# Fitting a nanobody to an ABM domain protein

The target is an ABM domain-containing protein from Chloroflexota: MPIYKTARFQVREDAIEIAKVAIETFVATVKAKEPKTLYYTSWQERDGPSRFLHHFAFEDEVAEQFHRETEWVQEFVSILYPTLVSDGVEFIDYIAVATTQR

The starting binder is a 118-residue nanobody: QVQLQESGGGLVQPGGSLRLSCAASGSDVSKNPMGWYRQVPGKERELVATILSSGRTRFADSARGRFTISRGNAKNTVYLQMNNLKPEDTAVYYCWSFTSDKHMTGTWGQGTQVTVSS

The predicted pose of the binder on its target:
Amino acid sequence: MPIYKTARFQVREDAIEIAKVAIETFVATVKAKEPKTLYYTSWQERDGPSRFLHHFAFEDEVAEQFHRETEWVQEFVSILYPTLVSDGVEFIDYIAVATTQR
Amino acid sequence: QVQLQESGGGLVQPGGSLRLSCAASGSDVSKNPMGWYRQVPGKERELVATILSSGRTRFADSARGRFTISRGNAKNTVYLQMNNLKPEDTAVYYCWSFTSDKHMTGTWGQGTQVTVSS
């Protein structure tokens, strides 16, 4: 059963560009190396540019666990987490209800 | 619950050395990235060194060549060996750990003061 998740976080104003570069590298690596990660999308809030939402999904719980344990996740969190103004990243799991995507 | 306890800070003369320790409980340091960050009052917390579960390390430019990060898995501890210390290294040093469980939790220690002064 697919696992659908979001990650929501806010970085310091002076760390926005550092975070975006790290996100771009991270997402490219996920695309290249995680065939069982169904999608991974990063959105930056338009009117609050220090705030981000990641929306992503895994084929199953094994794929999710693999993702969490990769070296590129370790690199990404080591760059991102020190830049946060919040008490970390808010992760929420979802059950799919409906989509226009095929 | 992951807990991190730093030790080894103190007062040292310029050119001296200190070894910081970060003892972890509630997690296995061999399976998680660990790191050292430092903060001067009024400034942002900055990277000093990290070590990934693979053993791969990363250093800030200011630390490269002078500092070493290592893992003592039998004692569930990460070390920062700091050599040739300079007044600019004066800061509170924080240990950081990431846990790859479902919560994806980053944990900070309470910090240890390093003061480099004659």

The site is mostly helical, running from the target's R68 to P82, with R12 and F91 also taking part. The nanobody's CDR2 loop faces the target's E71, Q74 and E75, while CDR3 covers R68, V73, V77 and Y81. Numbering is sequential along each chain and follows no antibody scheme.

All structures and binding effects here are computed, not measured. Every change is in the nanobody, and each candidate is compared with the working design, the best one so far.

## 1. What do F98N and D101S do?

Predicted binding is much weaker. In the starting CDR3, F98 rests against the target's V73, V77 and Y81, and D101 makes a backbone hydrogen bond to R68. The candidate has no reliable pose to inspect, but a small, polar asparagine is plausibly a poor match for that hydrophobic patch.

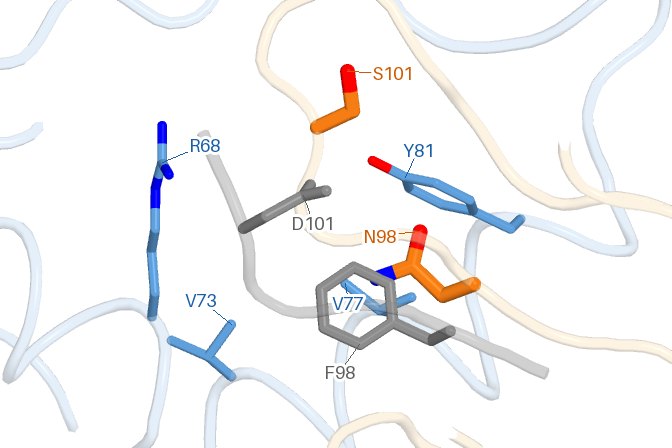
F98N and D101S near R68, V73, V77 and Y81, with old side chains in gray, new ones in orange and target residues in blue. Dashes in these pictures mark polar contacts in a single prediction; some don't hold up in repeat predictions, and the text doesn't count them.

## 2. What about F98V and D101F?

This pair is predicted to be very damaging, and again no trustworthy complex emerges. Valine is hydrophobic but may be too short to cover the patch as F98 does. The bulky replacement for D101 could also be responsible.

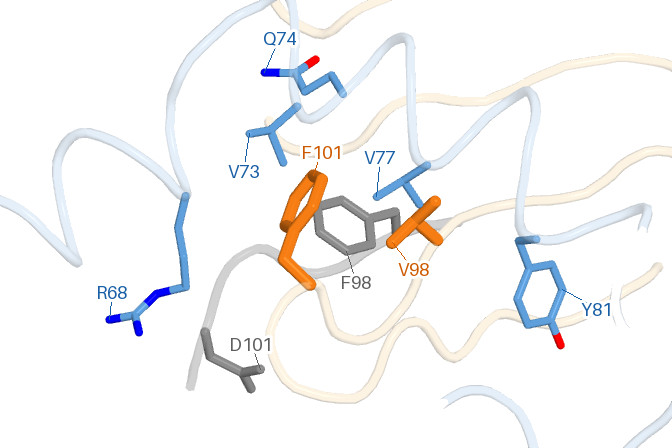
F98V and D101F beside the target's R68, V73, Q74, V77 and Y81.

## 3. How do P33G and S53T fare?

Predicted affinity falls. P33 in CDR1 originally packs against the target's Q74, and S53 in CDR2 hydrogen-bonds to it. Their replacements only graze Q74, and the nanobody's K102 loses its salt bridge to E61. Glycine removes both a side chain and proline's rigidity, which may loosen this corner.

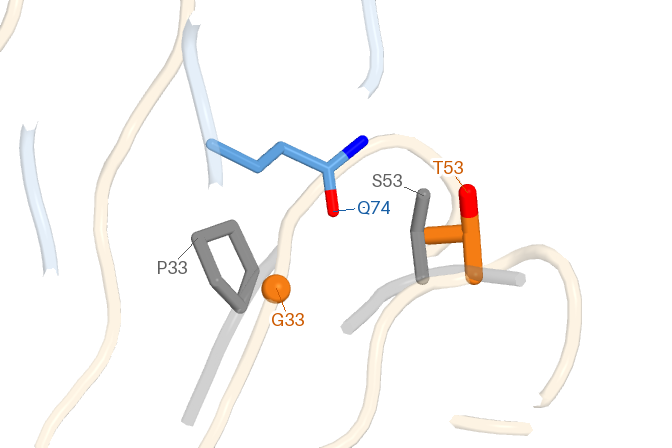
P33G and S53T around the target's Q74.

## 4. What happens with S54T and F98E?

The candidate is predicted to bind far more weakly, with no dependable pose. It alters S54, which hydrogen-bonds to the target's E71, and puts a charge where F98 meets V73, V77 and Y81. Burying glutamate there would probably be costly, though the two effects cannot be separated.

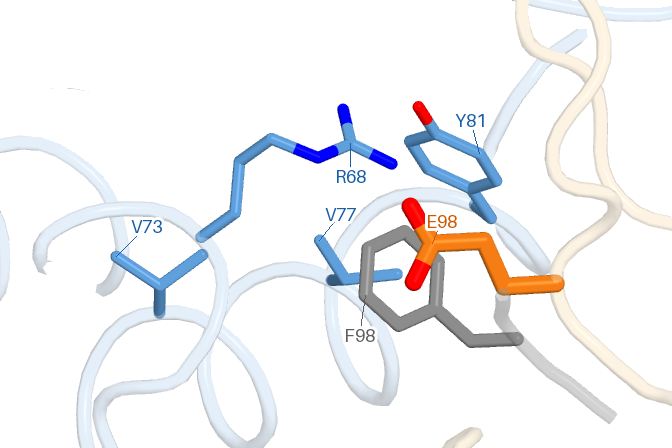
F98E with the target's R68, V73, V77 and Y81.

## 5. Where do L52S and G106Y lead?

Together they are predicted to impair binding. L52 in CDR2 lies across the target's E71, Q74 and E75, a surface serine hardly reaches. The nanobody also loses the S53 backbone bond to Q74, the R56 salt bridge to E75 and W96 packing on V77. Y106 in CDR3 gains packing on Y81, apparently too little to compensate.

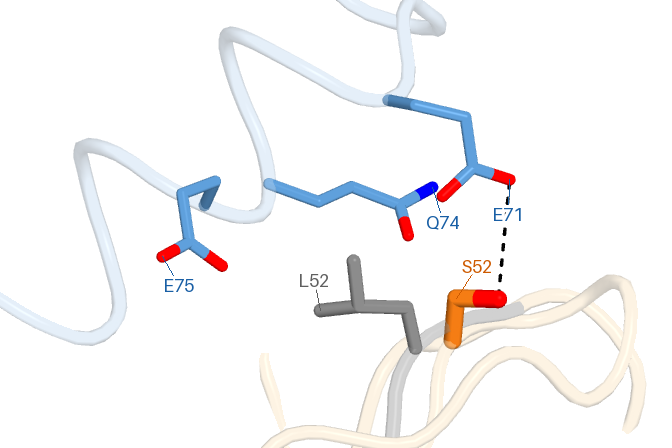
L52S facing the target's E71, Q74 and E75.

## 6. What comes of S53T with T99S?

Predicted binding is stronger, and this becomes the working design. T53 keeps serine's hydrogen bonds to the target's Q74 and, with its extra methyl group, also packs against it. Position 99 in CDR3 has no lasting target contact either way, and K102 loses its salt bridge to E61. The added packing is a plausible explanation, though T99S may contribute indirectly.

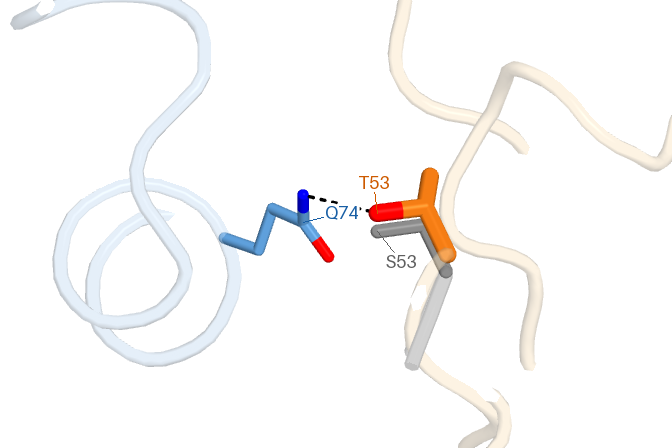
S53T next to the target's Q74.

## 7. How do L52K and R58K play out?

Predicted affinity falls sharply. Beforehand, L52 packs against the target's E71 and Q74, while R58, also in CDR2, has no persistent contact. Lysines might seem suited to the nearby glutamates, but the candidate has no reliable pose, so contacts cannot explain the result.

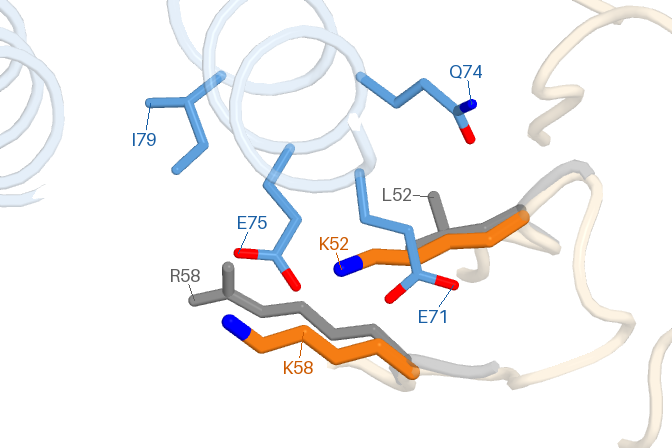
L52K and R58K, laid onto the earlier design's pose, with the target's E71, Q74, E75 and I79.

## 8. What is the effect of F98M and D101E?

The pair is predicted to impair binding severely, leaving no credible pose. D101 only brushes the target's R68 in the working design, and glutamate preserves its charge. Suspicion therefore falls on methionine, which is hydrophobic but lacks the flat ring F98 lays against V73, V77 and Y81.

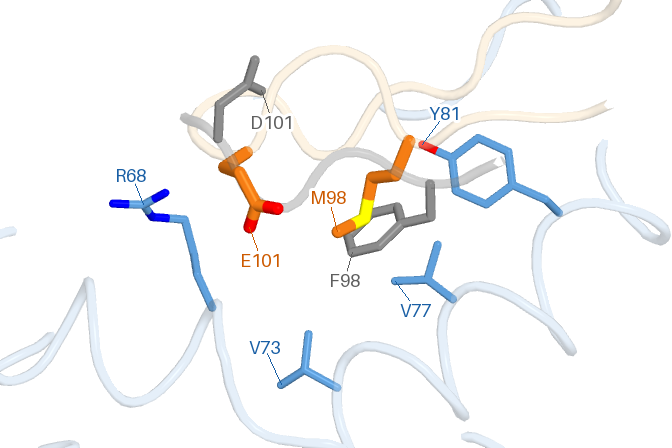
F98M and D101E near the target's R68, V73, V77 and Y81.

## 9. And L52I with D101K?

This candidate is predicted to bind more weakly. Isoleucine packs against the target's E71 and Q74 as leucine does, and position 101 stays at the fringe of R68 despite its reversed charge. The visible loss is F98's contact with V73, which could stem from either change.

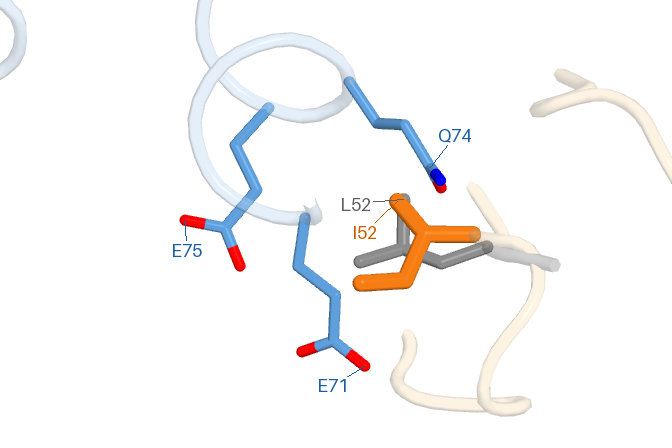
L52I against the target's E71, Q74 and E75.

## 10. What follows from T53S and H103D?

Predicted binding is weaker. Returning to serine keeps the hydrogen bonds to the target's Q74 but gives up the packing. Position 103 in CDR3 makes only glancing contact with F91, before and after. This fits a useful role for threonine's methyl group, although the new charge may matter too.

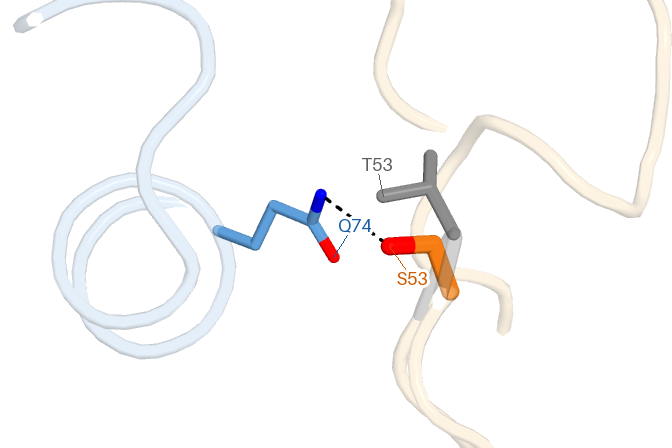
T53S beside the target's Q74.

## 11. How does the design respond to K102R and G106N?

The combination is predicted to be damaging. K102 only skims the target's R68, whereas arginine forms a salt bridge with D93 but sits close to the positive K5. N106 now packs on Y81 and R58 on I79, while W96 loses its packing on Y81. The new contacts may not repay that repulsion and lost packing.

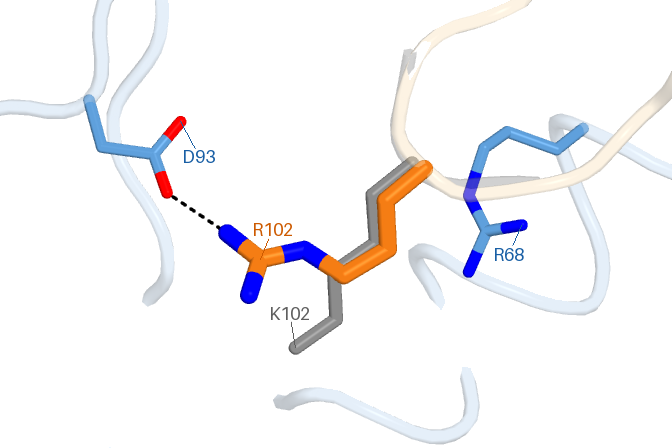
R68 and D93 of the target, shown with K102R.

## 12. What do R56Y and D101S bring?

Predicted affinity drops steeply. R56 in CDR2 forms salt bridges with the target's E71 and E75, while the uncharged tyrosine scarcely meets E75. S101 gains a backbone hydrogen bond to R68, but S100 stops packing on E69. Losing a positive charge beside the glutamates is the likeliest cause.

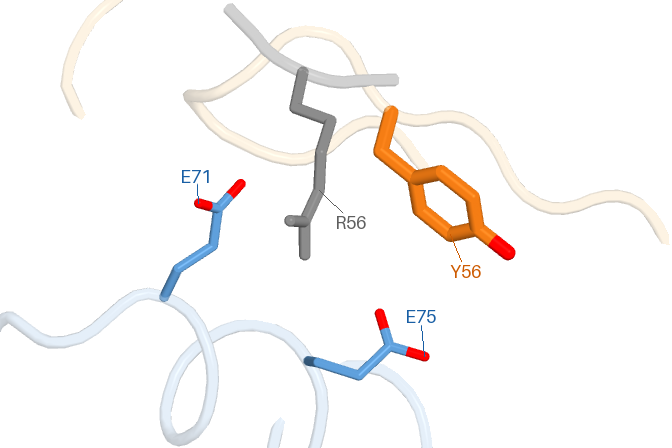
R56Y opposite the target's E71 and E75.

## 13. What if W96F joins D101W?

Predicted binding is far weaker. W96 in CDR3 spans the target's V77, S78 and Y81, and the smaller phenylalanine retains only Y81. W101 makes a backbone hydrogen bond to R68, but S100 loses its own bond and packing there, and F98 trades V73 for S78. Either change could be unsettling the loop.

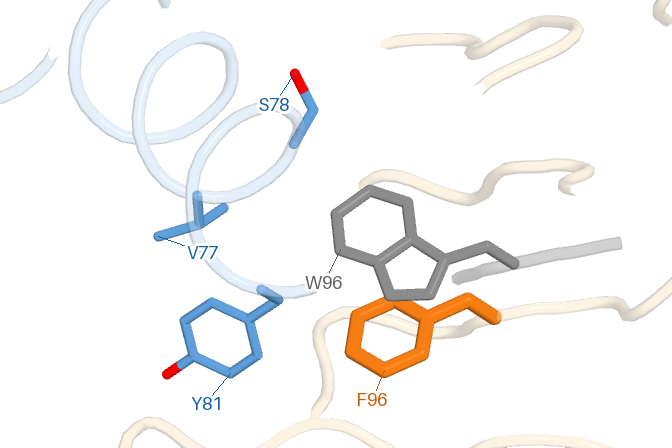
W96F with the target's V77, S78 and Y81.

## 14. How do R58K and S100N compare?

They are predicted to impair binding. K58 picks up packing against the target's E75, which arginine lacks in the working design. N100 preserves serine's backbone hydrogen bond to R68 but loses its packing on R68 and E69, suggesting that the smaller residue nestles better here.

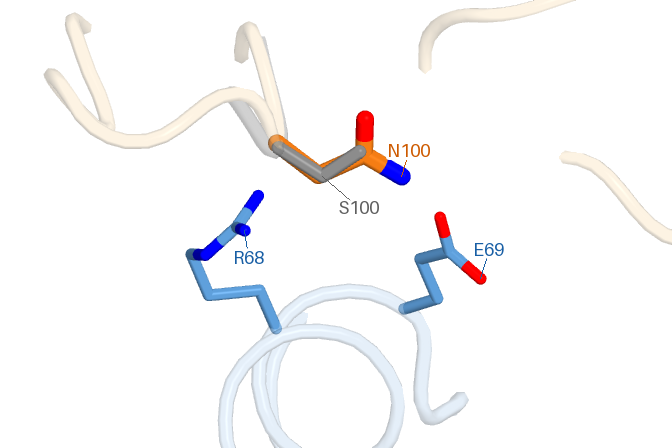
S100N alongside the target's R68 and E69.

## 15. What happens under T53D and R56D?

Predicted affinity falls a long way. D53 still hydrogen-bonds to the target's Q74 but loses the backbone bond and packing. D56 replaces the salt bridges to E71 and E75 with a negative charge near E71. The S54 bond to E71 and S100 packing on R68 also disappear. An acidic surface probably repels this more acidic loop.

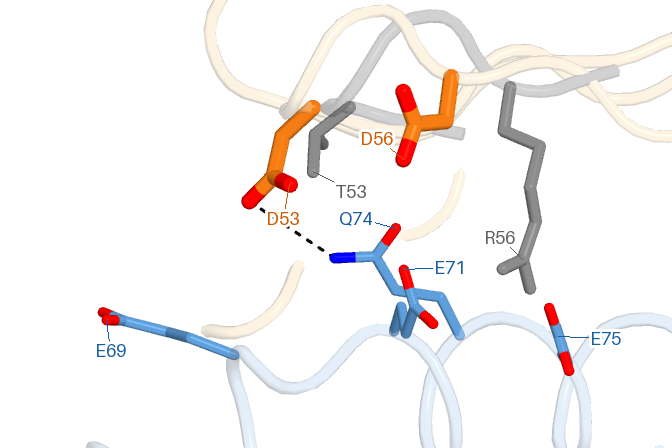
T53D and R56D among the target's E69, E71, Q74 and E75.

## 16. Where do P33L and L52Y take the design?

The candidate is predicted to bind more tightly, and both changes are carried forward. L33 packs on the target's Q74, as proline does. Y52 maintains the packing on E71 and Q74 and adds a hydrogen bond to E75, although R56 loses its salt bridge there. Tyrosine may suit this polar surface, but the gain belongs to the pair.

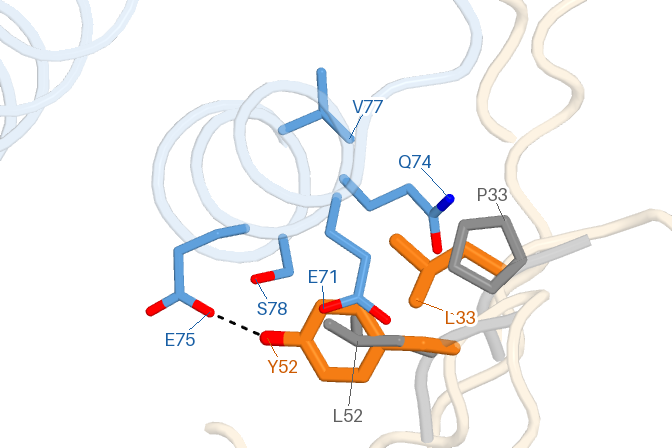
P33L and L52Y near the target's E71, Q74, E75, V77 and S78.

## 17. What do Y52K and R58K do here?

Predicted affinity rises, giving a new working design. K52 packs along the target's E71, Q74 and E75 and replaces tyrosine's hydrogen bond to E75 with a salt bridge. R58 already pairs with E75 at this stage, and K58 keeps that salt bridge while adding packing.

Candidate 7 has these same lysines and differs only in having proline at 33. Leucine there therefore appears to let them work, perhaps by changing how the loops settle around Q74.

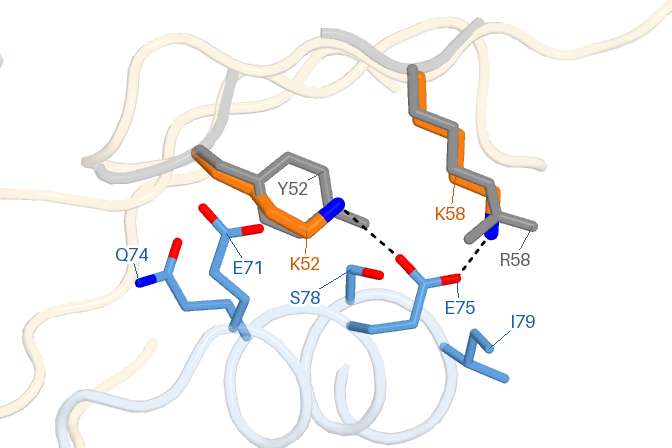
Y52K and R58K with the target's E71, Q74, E75, S78 and I79.

## 18. How about T53S and S54G?

This version is predicted to bind more weakly. Serine at 53 again keeps the hydrogen bonds to the target's Q74 without the packing. Glycine at 54 has no hydroxyl, and the hydrogen bond to E71 is lost. Both losses may contribute.

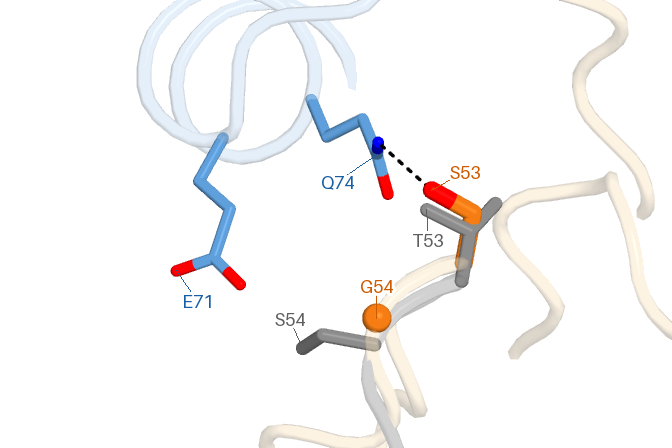
T53S and S54G by the target's E71 and Q74.

## What this target wants from a binder

Candidate 17 is the best design overall. It carries P33L, L52K, S53T, R58K and T99S, and its predicted binding is much stronger than the start's, with a confidently modelled interface.

Its sequence is: QVQLQESGGGLVQPGGSLRLSCAASGSDVSKNLMGWYRQVPGKERELVATIKTSGRTKFADSARGRFTISRGNAKNTVYLQMNNLKPEDTAVYYCWSFSSDKHMTGTWGQGTQVTVSS

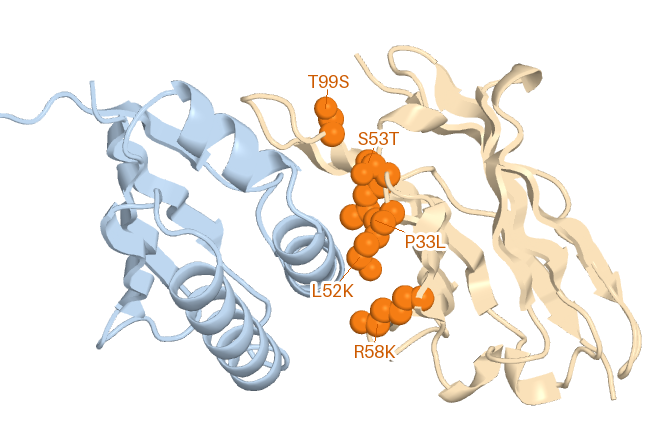
The whole final complex, with the target in pale blue, the nanobody in pale orange and side chains that differ from the start as orange spheres.

The predictions favor large aromatic side chains over the target's V77 and Y81, supplied by the nanobody's W96 and F98. A small S100 fits beside R68 and E69. M104 packs on R68 and F91, and the framework contributes Y37 and W108 against P82 and E44 against R12, though none of these four is varied here.

Around the target's E71, Q74 and E75, the predictions favor positive charge combined with close packing. R56 pairs with E71, and K52 and K58 pair with E75, provided position 33 holds leucine rather than proline. T53 both hydrogen-bonds to and packs on Q74, while S54 offers E71 a hydroxyl.

Since changes come in pairs, individual blame is uncertain. Still, the predictions argue against replacing the aromatics at 96 and 98, removing the positive charge at 56, adding acids to CDR2, or shrinking the side chains at 33, 52, 53 and 54.